Student: The target is a NUDIX hydrolase from Bacillaceae, possibly just one domain of it.

Target sequence: MKVRQAVGAIVRVGKEYILILKTKINTTEGKKVIQGEWDFIKGGVEKTDSTPCEAVLRELKEETGKDTFYVIKEYEEKISFNFPQGIAGKVGYDSQVTTMFLMEYKGDIKDWLPQDDEIGEIGIFKKEEVLRKLAHEESREYFKKHCL

Starting minibinder: SLQALFDEALRRMLARAPEKLRQIVIEVMRDFAREHGLRFREGGAAASDGDSDDPAAEAEIREFMRYFFQLFD

In silico complex, binder last:
Amino acid sequence: MKVRQAVGAIVRVGKEYILILKTKINTTEGKKVIQGEWDFIKGGVEKTDSTPCEAVLRELKEETGKDTFYVIKEYEEKISFNFPQGIAGKVGYDSQVTTMFLMEYKGDIKDWLPQDDEIGEIGIFKKEEVLRKLAHEESREYFKKHCL
Amino acid sequence: SLQALFDEALRRMLARAPEKLRQIVIEVMRDFAREHGLRFREGGAAASDGDSDDPAAEAEIREFMRYFFQLFD
Repeated sequence: MKVRQAVGAIVRVGKEYILILKTKINTTEGKKVIQGEWDFIKGGVEKTDSTPCEAVLRELKEETGKDTFYVIKEYEEKISFNFPQGIAGKVGYDSQVTTMFLMEYKGDIKDWLPQDDEIGEIGIFKKEEVLRKLAHEESREYFKKHCL
Repeated sequence: SLQALFDEALRRMLARAPEKLRQIVIEVMRDFAREHGLRFREGGAAASDGDSDDPAAEAEIREFMRYFFQLFD
């Protein structure tokens, strides 16, 4: 059994939360734009990561360009699921286990103000808005259980 | 319809898939299409004329999207 290790970050800025727009909106020849999906910042653990904490900091820097994140805690409850057999055999993993972190952003949020046309890749939301924004049930349930 | 959901799911996954995972997406979806009698067109929208109601197959397509998007991260 081969398990894909992943990490995820619930990122706070004061009383607000940072989410990322996961699905890029690419037009297909002037057709409908695919709707973006908000989620926590997540990613796979790589062989060069010494710990899950190192992995989540790397992912945060890759996605935001910033390194001013502070780990508040590593949650004990992990998110786990099995890949369907059709996918598992082809990608080389039977399941995924995601280690979740609560993070604080210590930088200036003005550093994220749009400079180009990729508006909407990062969003800052009040706690009461987060559940409405999260596209995936497992993310909503996790936030509900651990952050409300 | 099952065909319409399949076409939309394929389009969304191919739009996001990293190059290294693109062929895997294609293989999985092609195998699924063969199993369920669906049309498969690698890069284009196909006209949907399937009117089948197969909730289990529809659920499986939604799971493919969910799981592949995890891998695209």

Tutor: All structures and binding effects here are computed estimates, and none has been tested experimentally.

Student: What happens with A15Y, Y67H and L71F in the binder?

Tutor: Ala15, in helix 1, has no steady contact. In helix 3, Tyr67 rests on the target's Phe81, Phe83, Pro84 and Ile87, and Leu71 on its Arg4, Phe83 and Val91. The candidate scores below the starting design, which remains the template. Its placement is uncertain. The smaller, more polar histidine may cover that hydrophobic patch poorly, but any of the changes could be responsible.

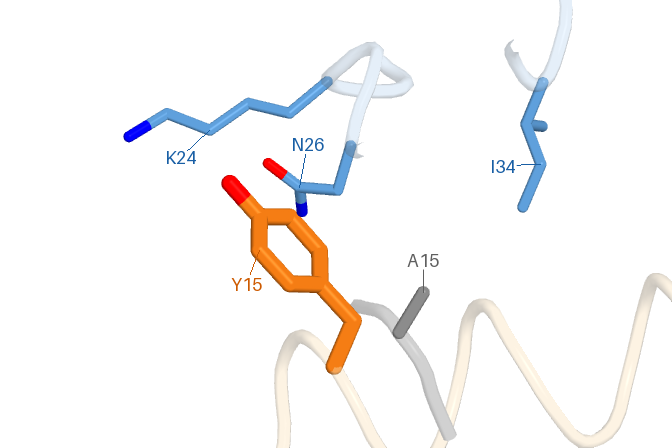
A15Y, overlaid on the template's pose near the target's Lys24, Asn26 and Ile34, with the old side chain gray, the new one orange and target residues blue. Each close-up shows one of several predicted models, with close polar atoms joined by dashes; a bond that most other predictions lack is treated as absent in the text.

Student: And E63I with F64D, both in helix 3?

Tutor: Glu63 only grazes the target's Pro84, while Phe64 lies against its Ile87. Predicted binding is much weaker, and no reliable arrangement emerges. Aspartate would put a charge where a ring covered a hydrophobic side chain, a plausible cost, though E63I may contribute.

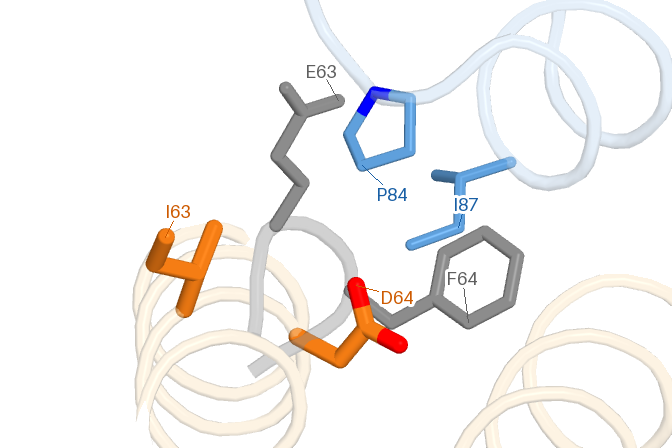
F64D and E63I beside the target's Pro84 and Ile87.

Student: How about R16W, E27Q and L71E?

Tutor: Arg16 in helix 1 touches the target's Lys22 and Thr23, Glu27 in helix 2 forms a salt bridge with its Lys90, and Leu71 meets its Arg4, Phe83 and Val91. Predicted affinity falls sharply, leaving the pose unresolved. Glutamine cannot keep the salt bridge, and a glutamate at 71 probably sits badly against nonpolar residues, even with the target's Arg4 nearby.

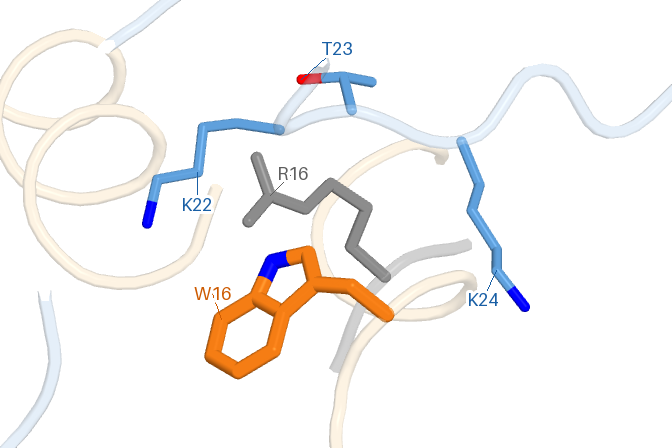
R16W, overlaid on the template's pose by the target's Lys22, Thr23 and Lys24.

Student: Phe69 in helix 3 just brushes the target's Glu37, and the terminal Asp73 forms a salt bridge with its Lys22. What do F69L and D73A do?

Tutor: The modelled interaction gets weaker, and the binder has no dependable position. Alanine offers the target's lysine no polar side chain, which may matter, but I cannot separate that from losing the ring at 69.

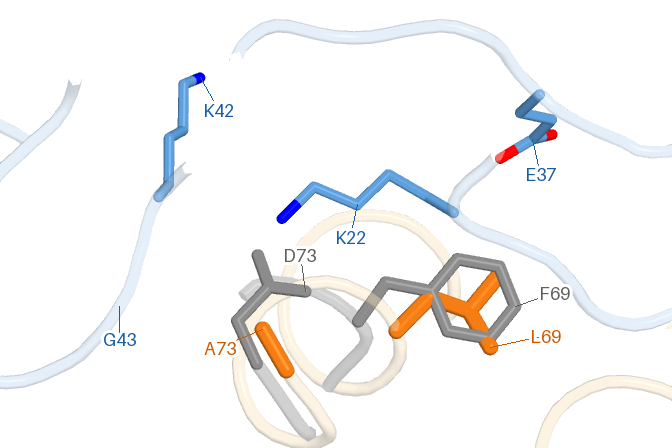
D73A and F69L, overlaid on the template's pose near the target's Lys22, Glu37, Lys42 and Gly43.

Student: What about R12N and D73Y?

Tutor: Arg12 in helix 1 pairs with the target's Glu37, and Asp73 with its Lys22. This combination is predicted to be very damaging. No trustworthy pose results, but neither replacement is charged, so giving up both salt bridges together is a possible cause.

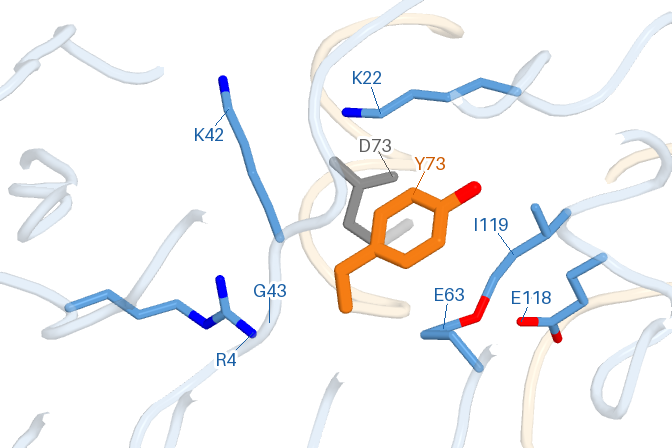
D73Y among the target's Arg4, Lys22, Lys42, Gly43, Glu63, Glu118 and Ile119.

Student: Suppose helix 3 takes F64Y and F69Y.

Tutor: Phe64 leans on the target's Ile87, and Phe69 hardly reaches its Glu37. Predicted binding is stronger, so this becomes the template. Tyr64 keeps the Ile87 contact, and Tyr69 settles against the target's Lys22 and Thr23. The binder's Leu5 picks up the target's Ile34, while Tyr67 lets go of its Ile87. Tyrosine keeps the ring and adds a hydroxyl, which may suit the polar surroundings of position 69, although the two changes share the credit.

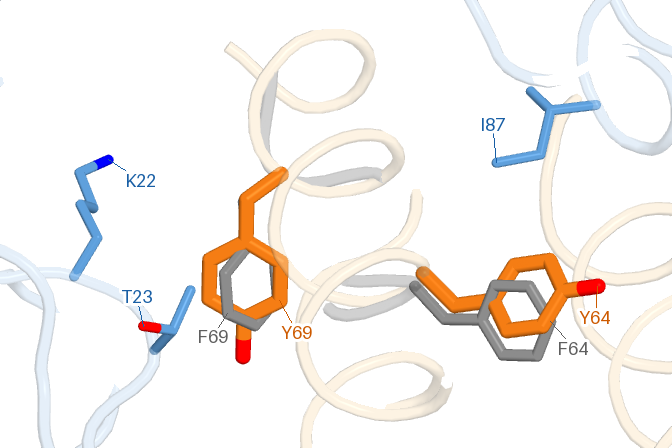
F69Y and F64Y with the target's Lys22, Thr23 and Ile87, the old binder overlaid on the new pose.

Student: How do L21F and F68W fare?

Tutor: Leu21 in helix 2 is at the fringe of the target's Val91, and Phe68 in helix 3 contacts its Ile87. The candidate scores below the template. Both new rings reach Val91, Trp68 retains Ile87, and the binder's Arg16 moves away from the like charge of the target's Lys22. All that looks favorable, so the contacts don't explain the result.

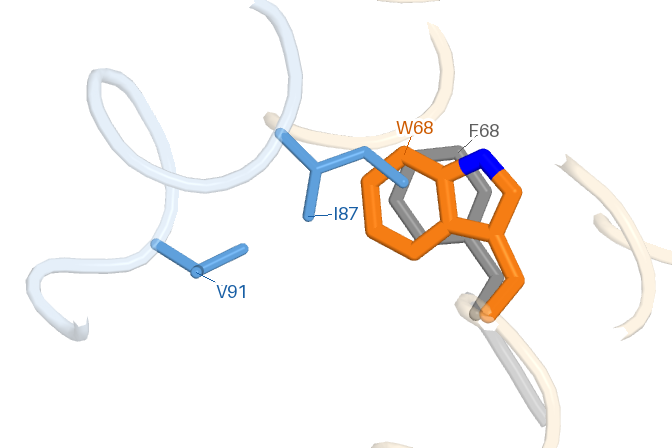
F68W next to the target's Ile87 and Val91.

Student: And S1R together with M65N?

Tutor: Ser1, at the binder's tip, skims the target's Lys32. Met65 in helix 3 lies across its Thr23 and Ile25. The modelled interaction gets far weaker, with no convincing placement. Short, polar asparagine may fail to replace methionine's hydrophobic reach, and arginine could repel the target's lysine.

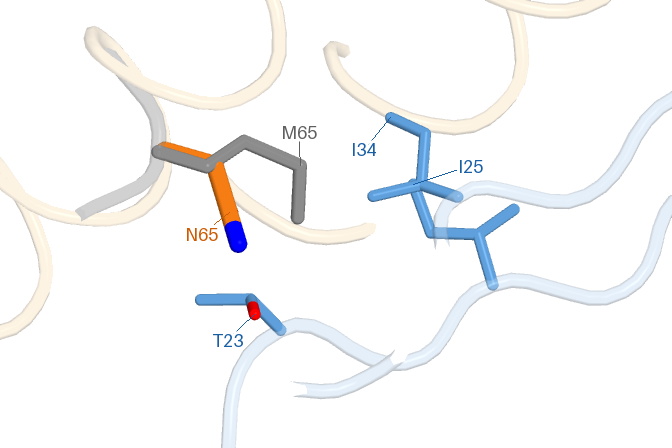
M65N, overlaid on the template's pose by the target's Thr23, Ile25 and Ile34.

Student: What comes of L21K, E60Q and L71F?

Tutor: Leu21 has only slight contact with the target's Val91, Glu60 in helix 3 has no steady partner, and Leu71 now touches the target's Phe83 and Val91. Predicted affinity rises, and all three changes carry forward.

The pose shifts. Phe71 keeps both contacts, adds the target's Tyr93 and Arg4, and makes a backbone hydrogen bond with that arginine. The binder's Val28 gains the target's Ile87, and its Glu63 and Tyr64 gain Pro84, while some contacts with the target's Ile25 and Ile34 disappear. Gln60 stays free, and Lys21 sits near the like-charged Arg4. A ring filling the pocket is a plausible explanation, but L71F also appeared in the first, lower-scoring candidate, so its companions matter.

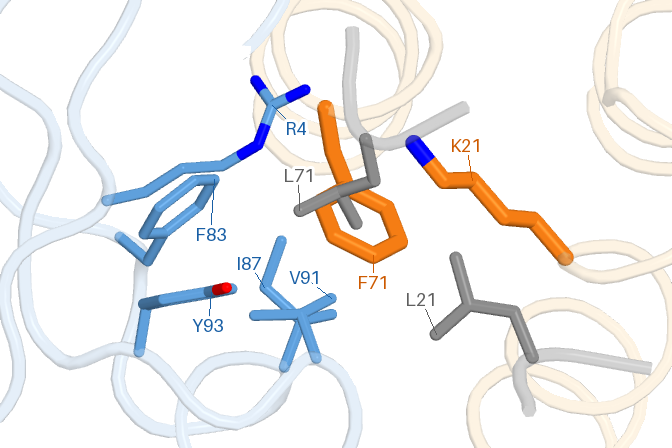
L71F and L21K with the target's Arg4, Phe83, Ile87, Val91 and Tyr93.

Student: What if we make P18E, Y67W and D73Q?

Tutor: Pro18, in the loop after helix 1, grazes the target's Glu118. Tyr67 covers its Phe81, Phe83 and Pro84. Asp73 bridges to its Lys22, makes a backbone hydrogen bond with Arg4, touches Lys42 and lies near the like-charged Asp39.

The candidate scores far below the template. Glu18 finds no steady partner, and Gln73 keeps only Lys42. Trp67 adds the target's Ile87 and Tyr69 hydrogen-bonds to its Asp39, but Phe68 loses Ile87 and Tyr64 loses the target's Gly86. The bulky tryptophan may displace its neighbors, and removing proline may loosen the loop.

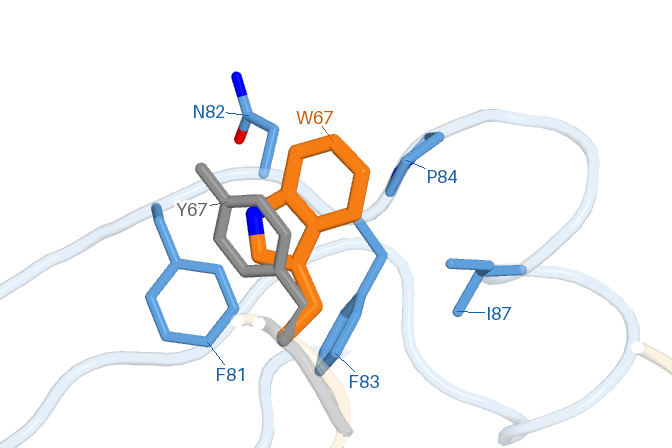
Y67W beside the target's Phe81, Asn82, Phe83, Pro84 and Ile87.

Student: In this template Ala15 touches the target's Ile25, and Ile24 in helix 2 meets its Lys90 and Val91. How do A15L and I24W do?

Tutor: Predicted binding is weaker. Trp24 keeps both contacts and hydrogen-bonds to the Lys90 backbone, while Leu15 only skims the target's residues 22 to 24. The binder shifts: Tyr64 trades the target's Pro84 for Lys90, Glu27 loses its salt bridge, and Val28 leaves the target's Ile87. The larger side chains seem to cost more than they add.

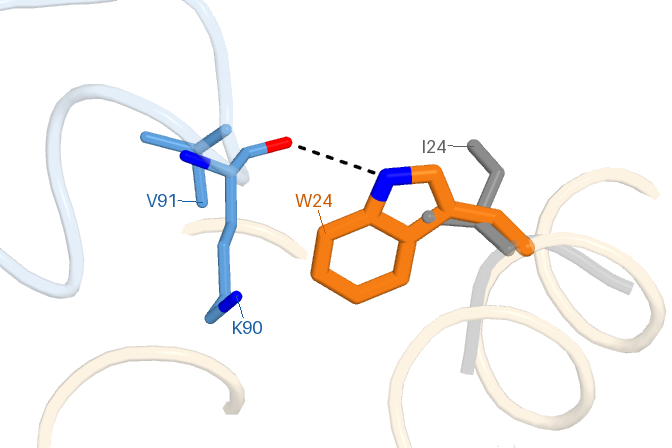
I24W with the target's Lys90 and Val91, the old binder overlaid on the new pose.

Student: How about R22N, D31E and Y67W?

Tutor: In helix 2, Arg22 has no lasting contact and Asp31 is just within reach of the target's Lys90. Tyr67 sits on its Phe81, Phe83 and Pro84. Predicted affinity falls steeply, and the pose is undetermined. Tryptophan at 67 again draws suspicion, though it never appears alone.

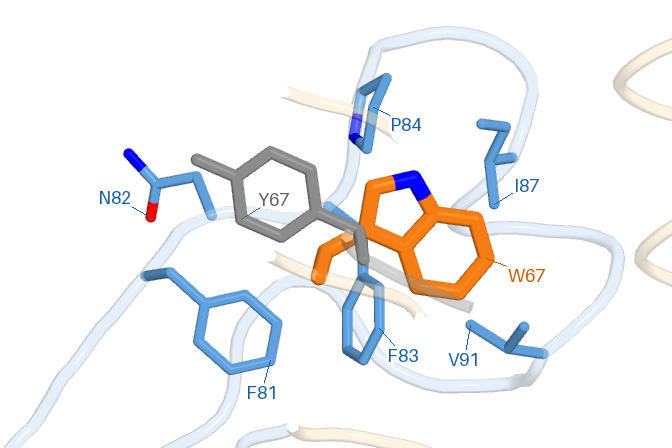
Y67W near the target's Phe81, Asn82, Phe83, Pro84, Ile87 and Val91.

Student: And A15S with F71M?

Tutor: Ala15 contacts the target's Ile25, and Phe71 nestles among its Arg4, Phe83, Val91 and Tyr93. The pair is predicted to be highly damaging, with no clear docking position. Flexible methionine may fill the pocket less well than a flat ring, and serine is both more polar and less helix-friendly than alanine.

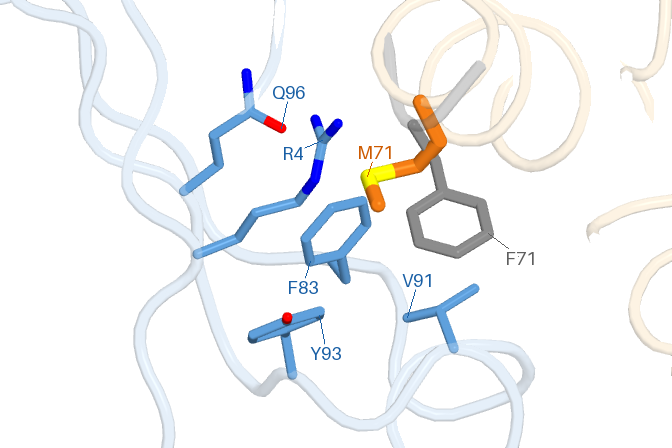
F71M, overlaid on the template's pose among the target's Arg4, Phe83, Val91, Tyr93 and Gln96.

Student: What do Y67F and F71E give?

Tutor: Both old rings touch the target's Phe83, with Tyr67 extending to its Phe81 and Pro84, and Phe71 to its Arg4, Val91 and Tyr93. The modelled interaction gets much weaker, and no settled pose appears. Burying glutamate seems likelier to hurt than dropping a hydroxyl, which fits the earlier candidate containing L71E.

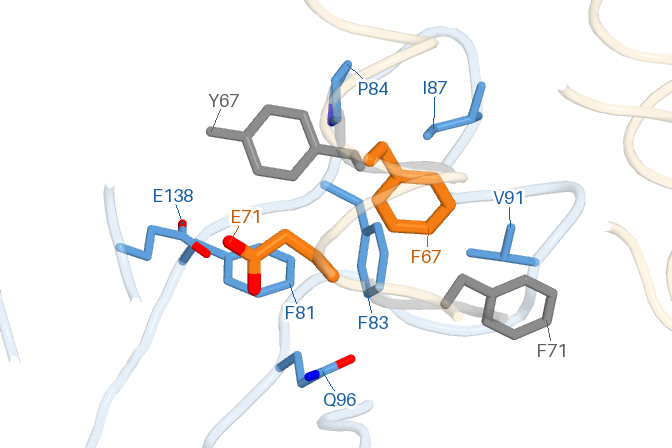
F71E and Y67F, overlaid on the template's pose with the target's Phe81, Phe83, Pro84, Ile87, Val91, Gln96 and Glu138.

Student: What about A17L, E19H and V28I?

Tutor: Ala17, in the loop, brushes the target's Glu118. In helix 2, Glu19 has no steady partner, while Val28 fits against the target's Ile87 and Lys90. This candidate scores well below the template and cannot be placed reliably. Isoleucine might crowd a snug site, but the cause is unclear.

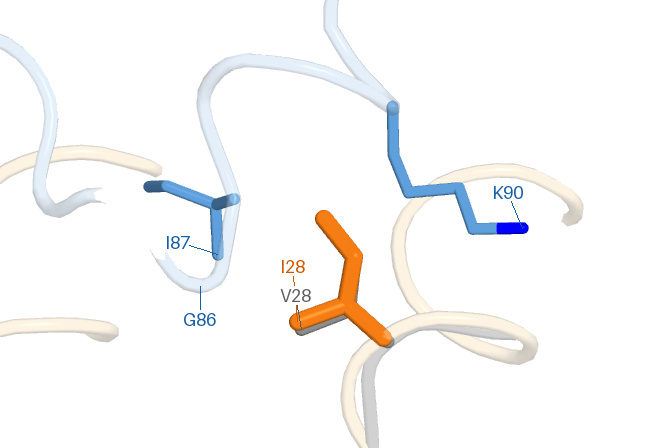
V28I, overlaid on the template's pose by the target's Gly86, Ile87 and Lys90.

Student: How do Y67K and D73Q turn out?

Tutor: Tyr67 lies on the target's Phe81, Phe83 and Pro84, and Asp73 sits among its Arg4, Lys22, Lys42 and Asp39. The pair is predicted to be advantageous and becomes the template.

Lys67 keeps all three contacts, presumably through its hydrocarbon stem. Gln73 hydrogen-bonds to Lys22 and still touches Lys42, and Tyr69 hydrogen-bonds to Asp39. The binder's Glu63 loses the target's Pro84, and its Arg66 loses a salt bridge with the target's Glu138. A neutral amide may ease repulsion from Asp39. Yet D73Q and that Tyr69 bond also occurred in a much lower-scoring candidate, so they do not guarantee a gain.

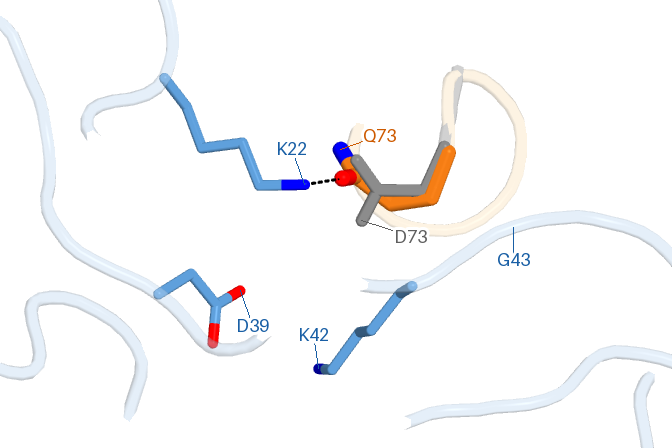
D73Q with the target's Lys22, Asp39, Lys42 and Gly43.

Student: And K21N with Y64F?

Tutor: Lys21 is near the target's like-charged Arg4, and Tyr64 rests on its Pro84 and Ile87. Predicted binding is far weaker, and the placement becomes doubtful. The earlier contacts don't explain it, since an apparent repulsion goes and the ring stays. Either the lysine or the hydroxyl may matter more than it seems.

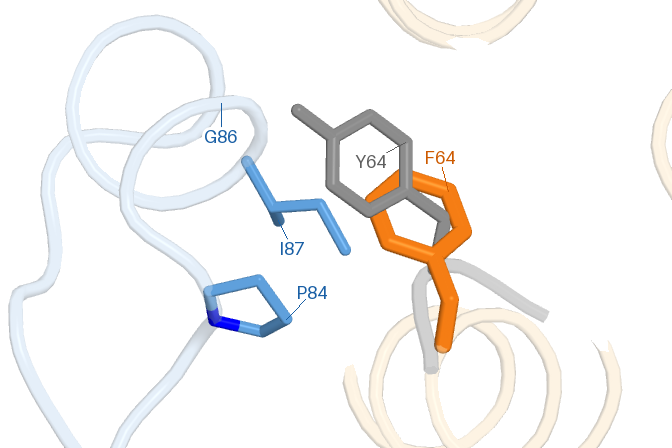
Y64F beside the target's Pro84, Gly86 and Ile87.

Student: Which design is best overall?

Tutor: The template carrying L21K, E60Q, F64Y, Y67K, F69Y, L71F and D73Q. It scores far above the start, and its interface is predicted with confidence.

Final sequence: SLQALFDEALRRMLARAPEKKRQIVIEVMRDFAREHGLRFREGGAAASDGDSDDPAAEAQIREYMRKFYQFFQ

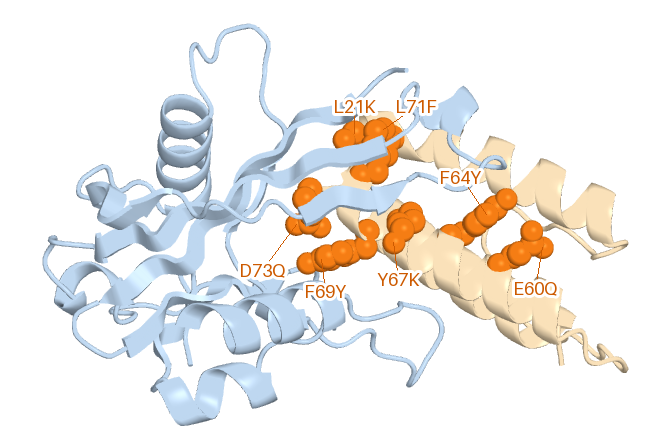
The whole final complex, with the target pale blue, the binder pale orange and side chains that differ from the start as orange spheres.

Student: So what does this target want from a binder?

Tutor: The predictions favor covering its hydrophobic patch with helix 3: phenylalanine at 71 against the target's Arg4, Phe83, Val91 and Tyr93, tyrosine at 64 on its Pro84 and Ile87, Phe68 on Ile87, and a long, slender lysine at 67 across its Phe81, Phe83 and Pro84. Helix 2 supports this with modest hydrophobic side chains at 24 and 28, and Glu27 paired with the target's Lys90.

Around the patch, they favor polar partners: Tyr69 for the target's Asp39, Gln70 for its Arg4 and Glu138, and Gln73 for its Lys22. From helix 1, Glu8 and Arg16 pair with the target's Lys32 and Glu37.

They disfavor acidic residues at 64 or 71, tryptophan at 24, 67 or 68, and stripping salt bridges without a polar substitute. Every candidate combines changes, so these preferences are inferences about individual positions.